# A minibinder for an archaeal KEOPS subunit

The binder covers an exposed strand edge and the neighbouring helical face of a KEOPS complex subunit from a Candidatus Jordarchaeia archaeon. Its first strand pairs with that edge, and its second helix lies along the face.

Target: MVQIKASINIECQNQKQAEIITKSLTPDNKPLPENISIDMSFKGREVKIVVECICRIETFISTLDDILASICLTESLISLAER

Starting binder: GKKLKIKWRITITVQSGRKTIELEIEIEVQVEDEDDEEEVEKAKKKLEEQIEEIEEDVKKYLKKHKDEEVKEKLKIILPILKIIHKAFKKMLSV

Structure prediction before any mutation:
Amino acid sequence: MVQIKASINIECQNQKQAEIITKSLTPDNKPLPENISIDMSFKGREVKIVVECICRIETFISTLDDILASICLTESLISLAER
Amino acid sequence: GKKLKIKWRITITVQSGRKTIELEIEIEVQVEDEDDEEEVEKAKKKLEEQIEEIEEDVKKYLKKHKDEEVKEKLKIILPILKIIHKAFKKMLSV
Repeated sequence: MVQIKASINIECQNQKQAEIITKSLTPDNKPLPENISIDMSFKGREVKIVVECICRIETFISTLDDILASICLTESLISLAER
Repeated sequence: GKKLKIKWRITITVQSGRKTIELEIEIEVQVEDEDDEEEVEKAKKKLEEQIEEIEEDVKKYLKKHKDEEVKEKLKIILPILKIIHKAFKKMLSV
């Protein structure tokens, strides 16, 4: 049995950005893939994301890719709004 | 232009039975003016060098290690590095 964990810590410009990123990643009631868990939180300017997976390596990589893509999209939207 | 600061710390832990392998990746990129194309390009090159160095370290470890199970677990880090690299390149294009 193989367990994989990714712990991602992101330092944002300020607490508001950390809150926005964390909330944008919160599931919209869509169920997670089997054997995948995601925990997201923020404290101060830091966003912490923990992704854990059992045996589903391709699913883990796909999930992590989606999370990183969502972070990039959210950062772009924040930048446009601050314009 | 606006400052751009990216600081990510990513820890990958792979566990199989009693064996645990942990890799910590820390990437920091700072651009004082995101509209300065030369400064952004330098930041992209620095990021590329950081990722290539980590990839080389992983590949060297794979060549030295005799345990096939460890080798297989470490190979998962390479595609993870690719998706991290993709994300950072996209962030720097903003």

All structures and effects on binding are a model's predictions, presumably reasonable, but not measurements. Each design adds substitutions to the running best and is compared with it.

## The helical face and strand edge

What happens with I80P, at a binder helix residue that grazes target F60, I61 and L64? It is predicted to be deleterious. P80 loses touch with target I61, and binder K2 loses its salt bridge to target E82. Proline lacks a backbone NH and probably strains the helix.

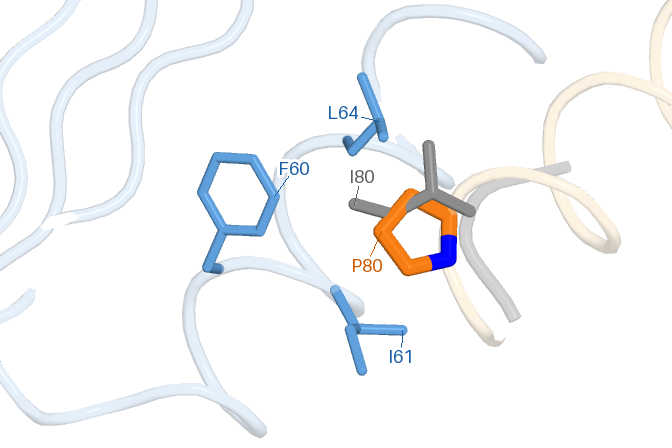
I80P beside target F60, I61 and L64, with the old side chain gray, the new one orange and target residues blue. The close-ups each come from a single predicted structure, whose polar contacts are dashed; the text goes by what most predictions agree on, which may be fewer bonds.

How does I10A fare, where the binder's isoleucine rests against target I8? The prediction is strongly deleterious, and the binder can no longer be placed reliably. Alanine probably leaves a gap in the hydrophobic packing between the strands.

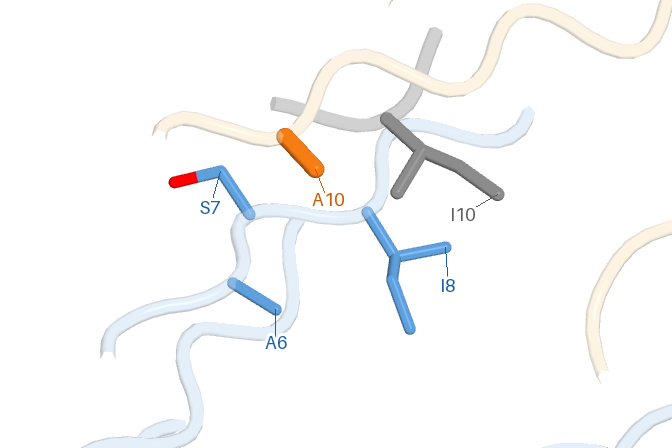
I10A near target A6, S7 and I8.

What about I83V, which shortens a binder side chain lying against target L64 and D65? This is predicted to be beneficial and becomes the running best. Valine keeps both contacts, and binder I80 settles against target I61, although binder K2's salt bridge goes. The smaller residue may let the helix sit closer.

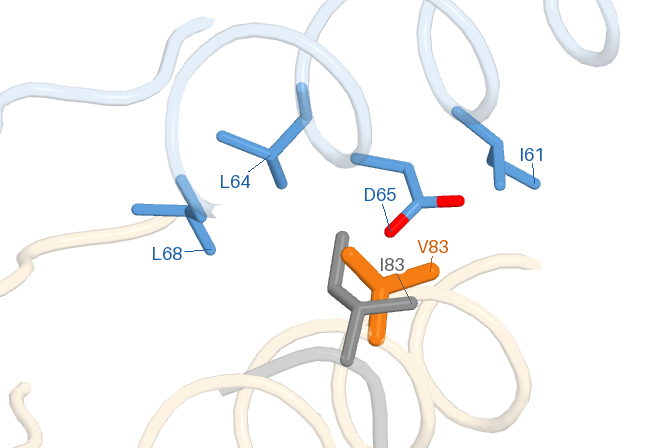
I83V with target I61, L64, D65 and L68.

Does I84L matter, when binder I84 only brushes target L68? It is predicted to be deleterious. Leucine makes the same faint contact, but binder I12 leaves target A6, so the different branching may disturb packing within the binder.

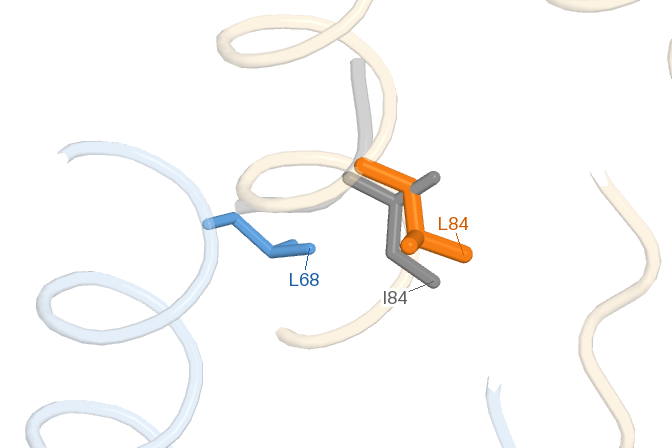
I84L beside target L68.

## The paired strand and its surroundings

What follows from K2R/T11L, where binder K2 has no stable partner and binder T11 shares a backbone hydrogen bond with target S7? The pair is predicted to be deleterious. R2 reaches target Q13 and the backbone of E75, while L11 bonds to target K5 instead of S7. The strands may have slipped out of register.

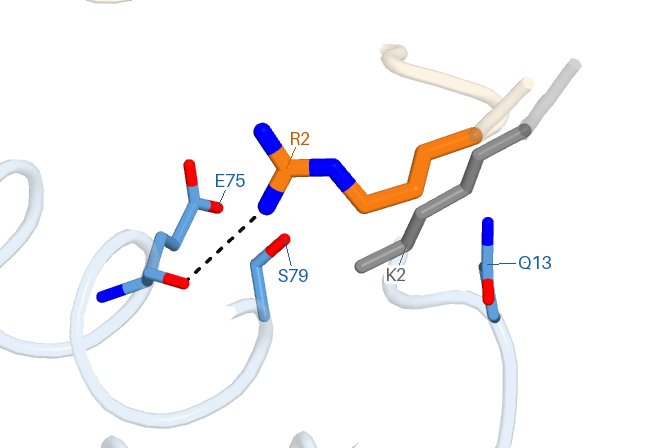
K2R with target Q13, E75 and S79, the old binder laid onto the new pose.

And T11L/I84L, changing the binder residues that bond to target S7 and brush target L68? Together they are predicted to be strongly deleterious. L11 merely grazes target K5, L84 still brushes L68, and binder I12 leaves target A6. I84L alone costs less, so T11L appears to add harm in this background, perhaps by loosening the strand pairing.

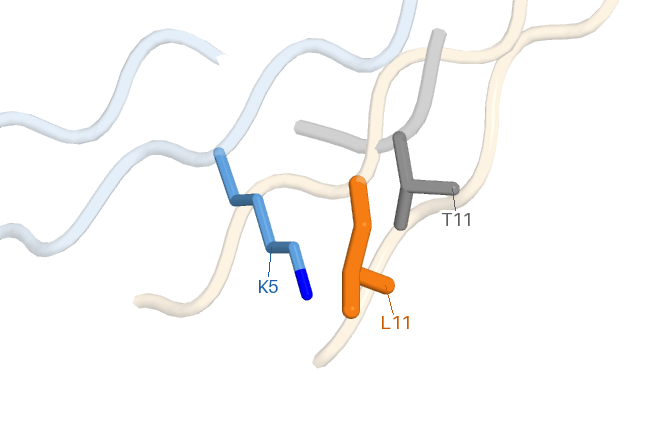
T11L beside target K5, the old binder laid onto the new pose.

How does E34Y/K90L do, with binder E34 just reaching target R83 and binder K90 lying against target C72? A large deleterious effect is predicted. Y34 finds no lasting partner, and L90 hardly reaches C72. Binder K2 meets target S79, and binder K5 replaces K7 opposite target E11, suggesting a shifted strand. Neither substitution can be singled out.

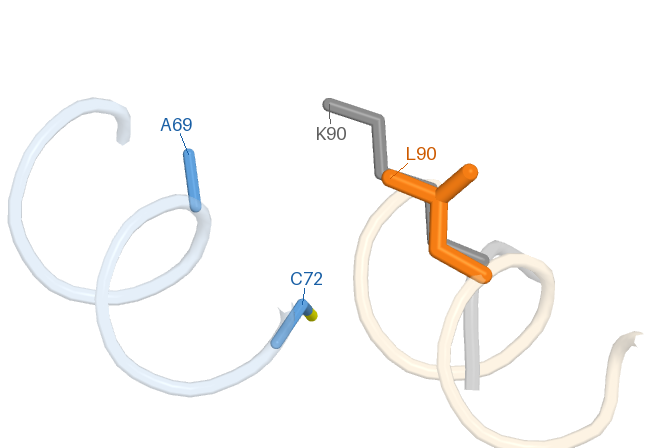
K90L near target A69 and C72.

What of R9Y/I80E, where binder R9 pairs through its backbone with target N9 and binder I80 now sits against target F60 and I61? This is predicted to be strongly deleterious, leaving no dependable placement. Burying a charge in that hydrophobic patch is a likely cause, though the tyrosine may contribute.

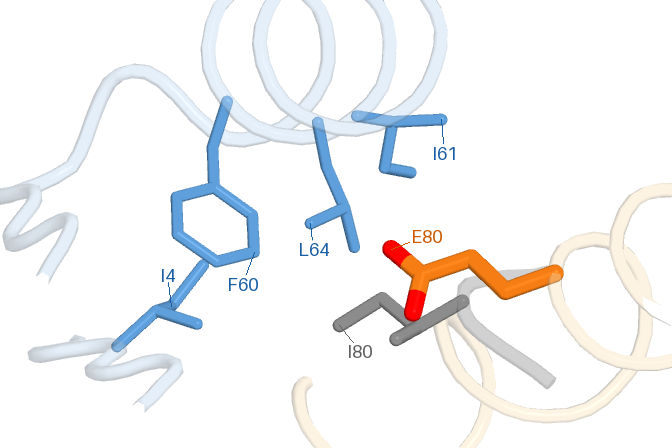
I80E with target I4, F60, I61 and L64, the variant laid onto the earlier design's pose.

What does R9T/P79Q bring, altering the binder residue paired with target N9 and the proline resting on target I61? It is predicted to be beneficial and becomes the running best. T9 keeps the backbone bond, and Q79 lightly touches target I57 and I61. Binder K2 regains target E82, while binder I12 leaves target A6. Threonine suits strands and glutamine suits helices better than proline does, so either could help.

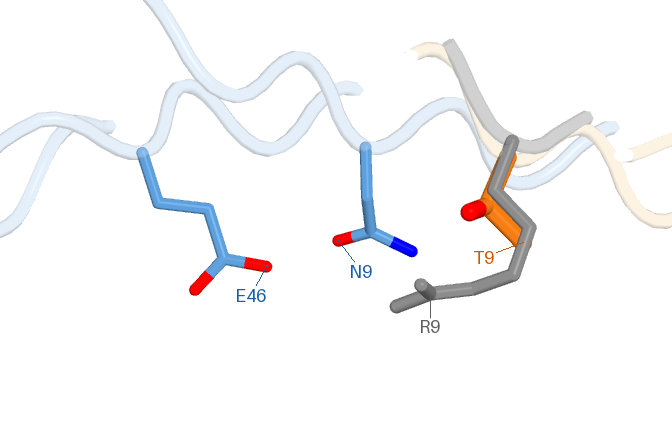
R9T with target N9 and E46.

## Side chains along the strand

What happens when I10Y enlarges the binder's contact with target I8? The predicted effect is strongly deleterious. Tyrosine reaches both target I8 and L68, but the binder shifts, its W8 losing target L68 and its I80 losing target I61. The ring seems too bulky for this space.

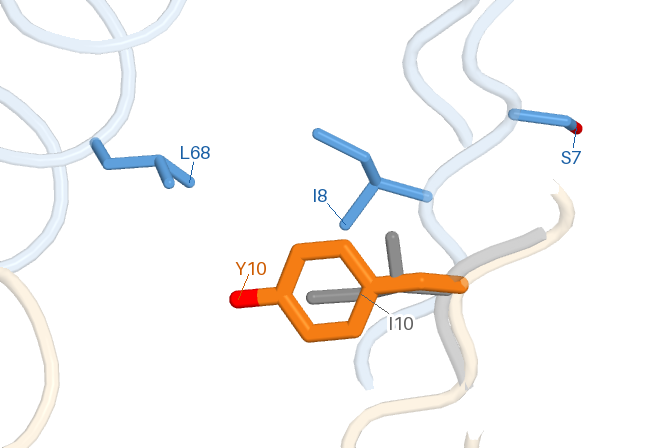
I10Y with target S7, I8 and L68.

How does K2Y/T11F fare, given binder K2's salt bridge to target E82 and binder T11's backbone bond to target S7? It is predicted to be deleterious. F11 retains the bond, but Y2 only skims target R83. Losing the charge pair may matter, although an earlier design improves without it.

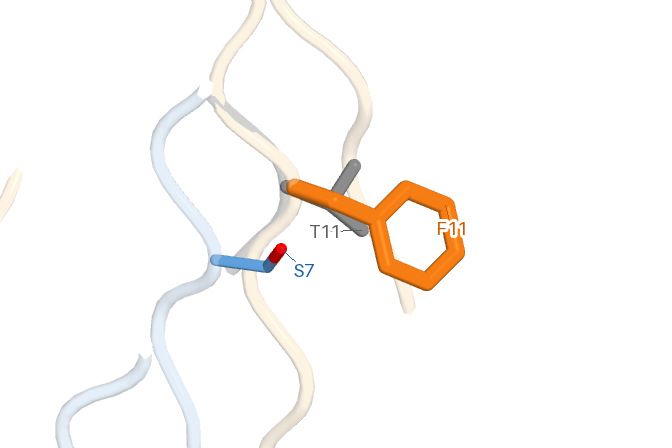
T11F beside target S7.

And I10A/T13I, where binder I10 meets target I8 and binder T13 pairs with the backbone of target K5? This combination is predicted to be deleterious. A10 scarcely reaches target S7 and I8, while I13 keeps its bond and leans against K5. Binder V14 and S16 gain target I4 and V2, but binder K2 and W8 lose target E82 and I71. The new contacts may partly offset the gap left by alanine.

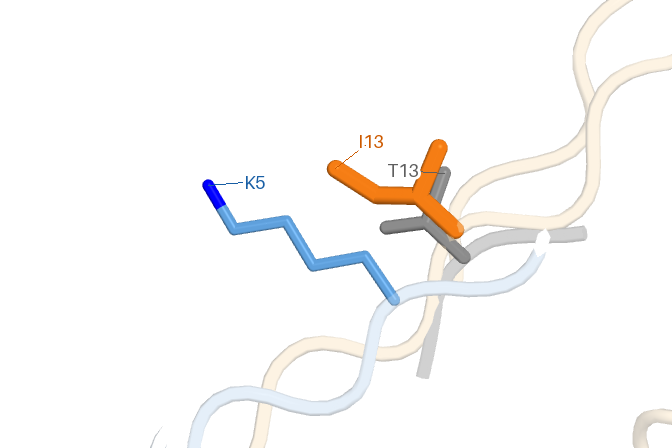
T13I beside target K5.

## Around target D65 and S7

What comes of K86Q/M91Q, where binder K86 forms a salt bridge with target D65 and binder M91 grazes target C72 and E75? The result is predicted to be strongly deleterious. Q91 rests against C72, but Q86 has no consistent partner. The missing salt bridge is a plausible cause, though it is not tested alone.

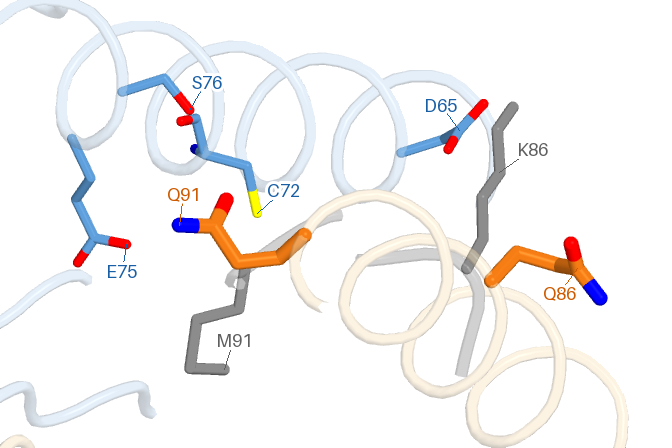
K86Q and M91Q with target D65, C72, E75 and S76.

What about T11V/V83M, with binder T11 bonded to target S7 and binder V83 against target L64 and D65? These too are predicted to be strongly deleterious. V11 keeps its bond, M83 extends to target I61 and L68, and binder I12 regains target A6. However, binder I76 loses target I4, and binder K86 its salt bridge. Methionine may wedge the helix away, consistent with valine outperforming isoleucine here.

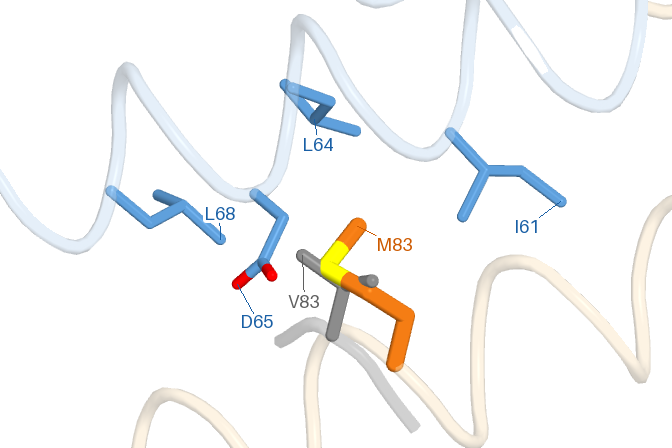
V83M with target I61, L64, D65 and L68.

How does L4T/T11L do, where binder L4 has no regular target contact and binder T11 pairs with target S7? It is predicted to be beneficial and becomes the running best. T4 brushes target Q13, and L11 this time keeps the bond to S7. The contacts do not explain the gain, and leucine's effect appears to depend on the surrounding sequence.

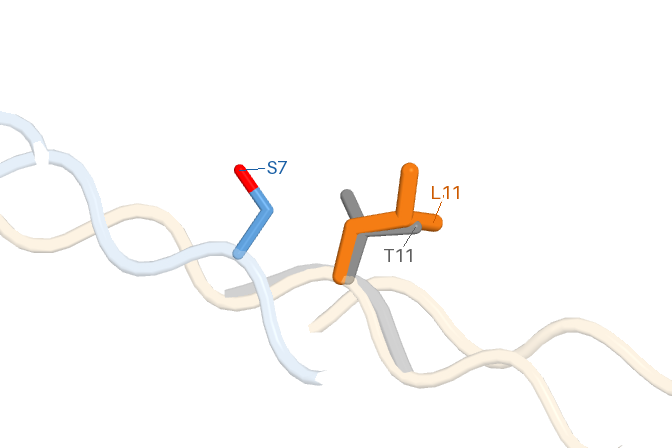
T11L beside target S7.

What happens with I76R/K86E, where binder I76 nestles against target I4 and I57 and binder K86 both touches target D65 and forms a salt bridge with it? The outcome is predicted to be strongly deleterious, with no reliable bound arrangement. Arginine brings charge to a hydrophobic patch, and glutamate would repel D65, so either may be responsible.

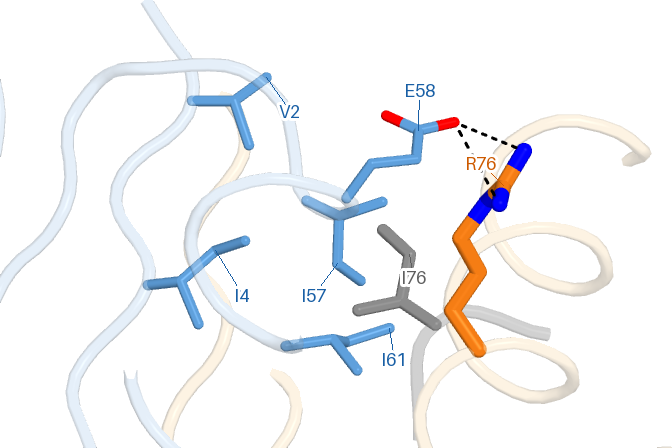
I76R with target V2, I4, I57, E58 and I61.

## The whole interface

The overall best design carries L4T/R9T/T11L/P79Q/I83V. It is predicted to be far better than the start, with a confidently modelled interface.

Its sequence: GKKTKIKWTILITVQSGRKTIELEIEIEVQVEDEDDEEEVEKAKKKLEEQIEEIEEDVKKYLKKHKDEEVKEKLKIILQILKVIHKAFKKMLSV

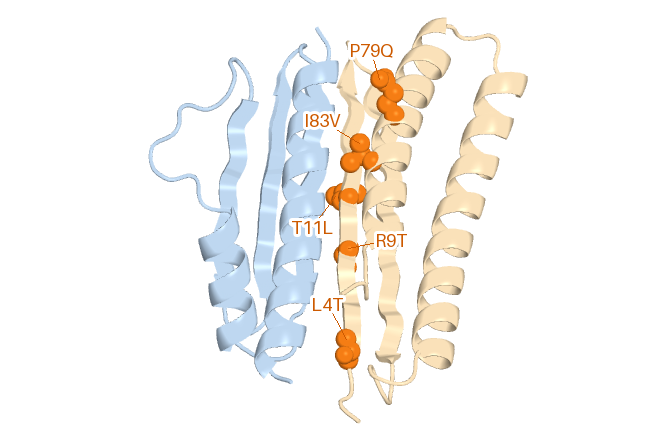
The final complex, with the target pale blue, the binder pale orange and side chains that differ from the start as orange spheres.

The predictions favor a strand held in register, with binder positions 7, 9, 11, 13 and 15 bonded to the backbone of target E11, N9, S7, K5 and Q3. Binder W8 covers target I10, L68, I71 and C72. Binder position 10 needs a medium hydrophobic side chain against target I8, with isoleucine preferred to alanine or tyrosine.

On the binder's helix, they favor hydrophobic I76 and I80 over target I4, I57, F60 and I61, a compact valine at 83, and isoleucine rather than leucine at 84. Binder K86 opposite target D65 and K90 against target C72 appear worth keeping, though the evidence comes from paired substitutions. The features to avoid are proline at binder position 80, charge in the hydrophobic patch, and extra bulk that gains local contacts while displacing the rest of the interface.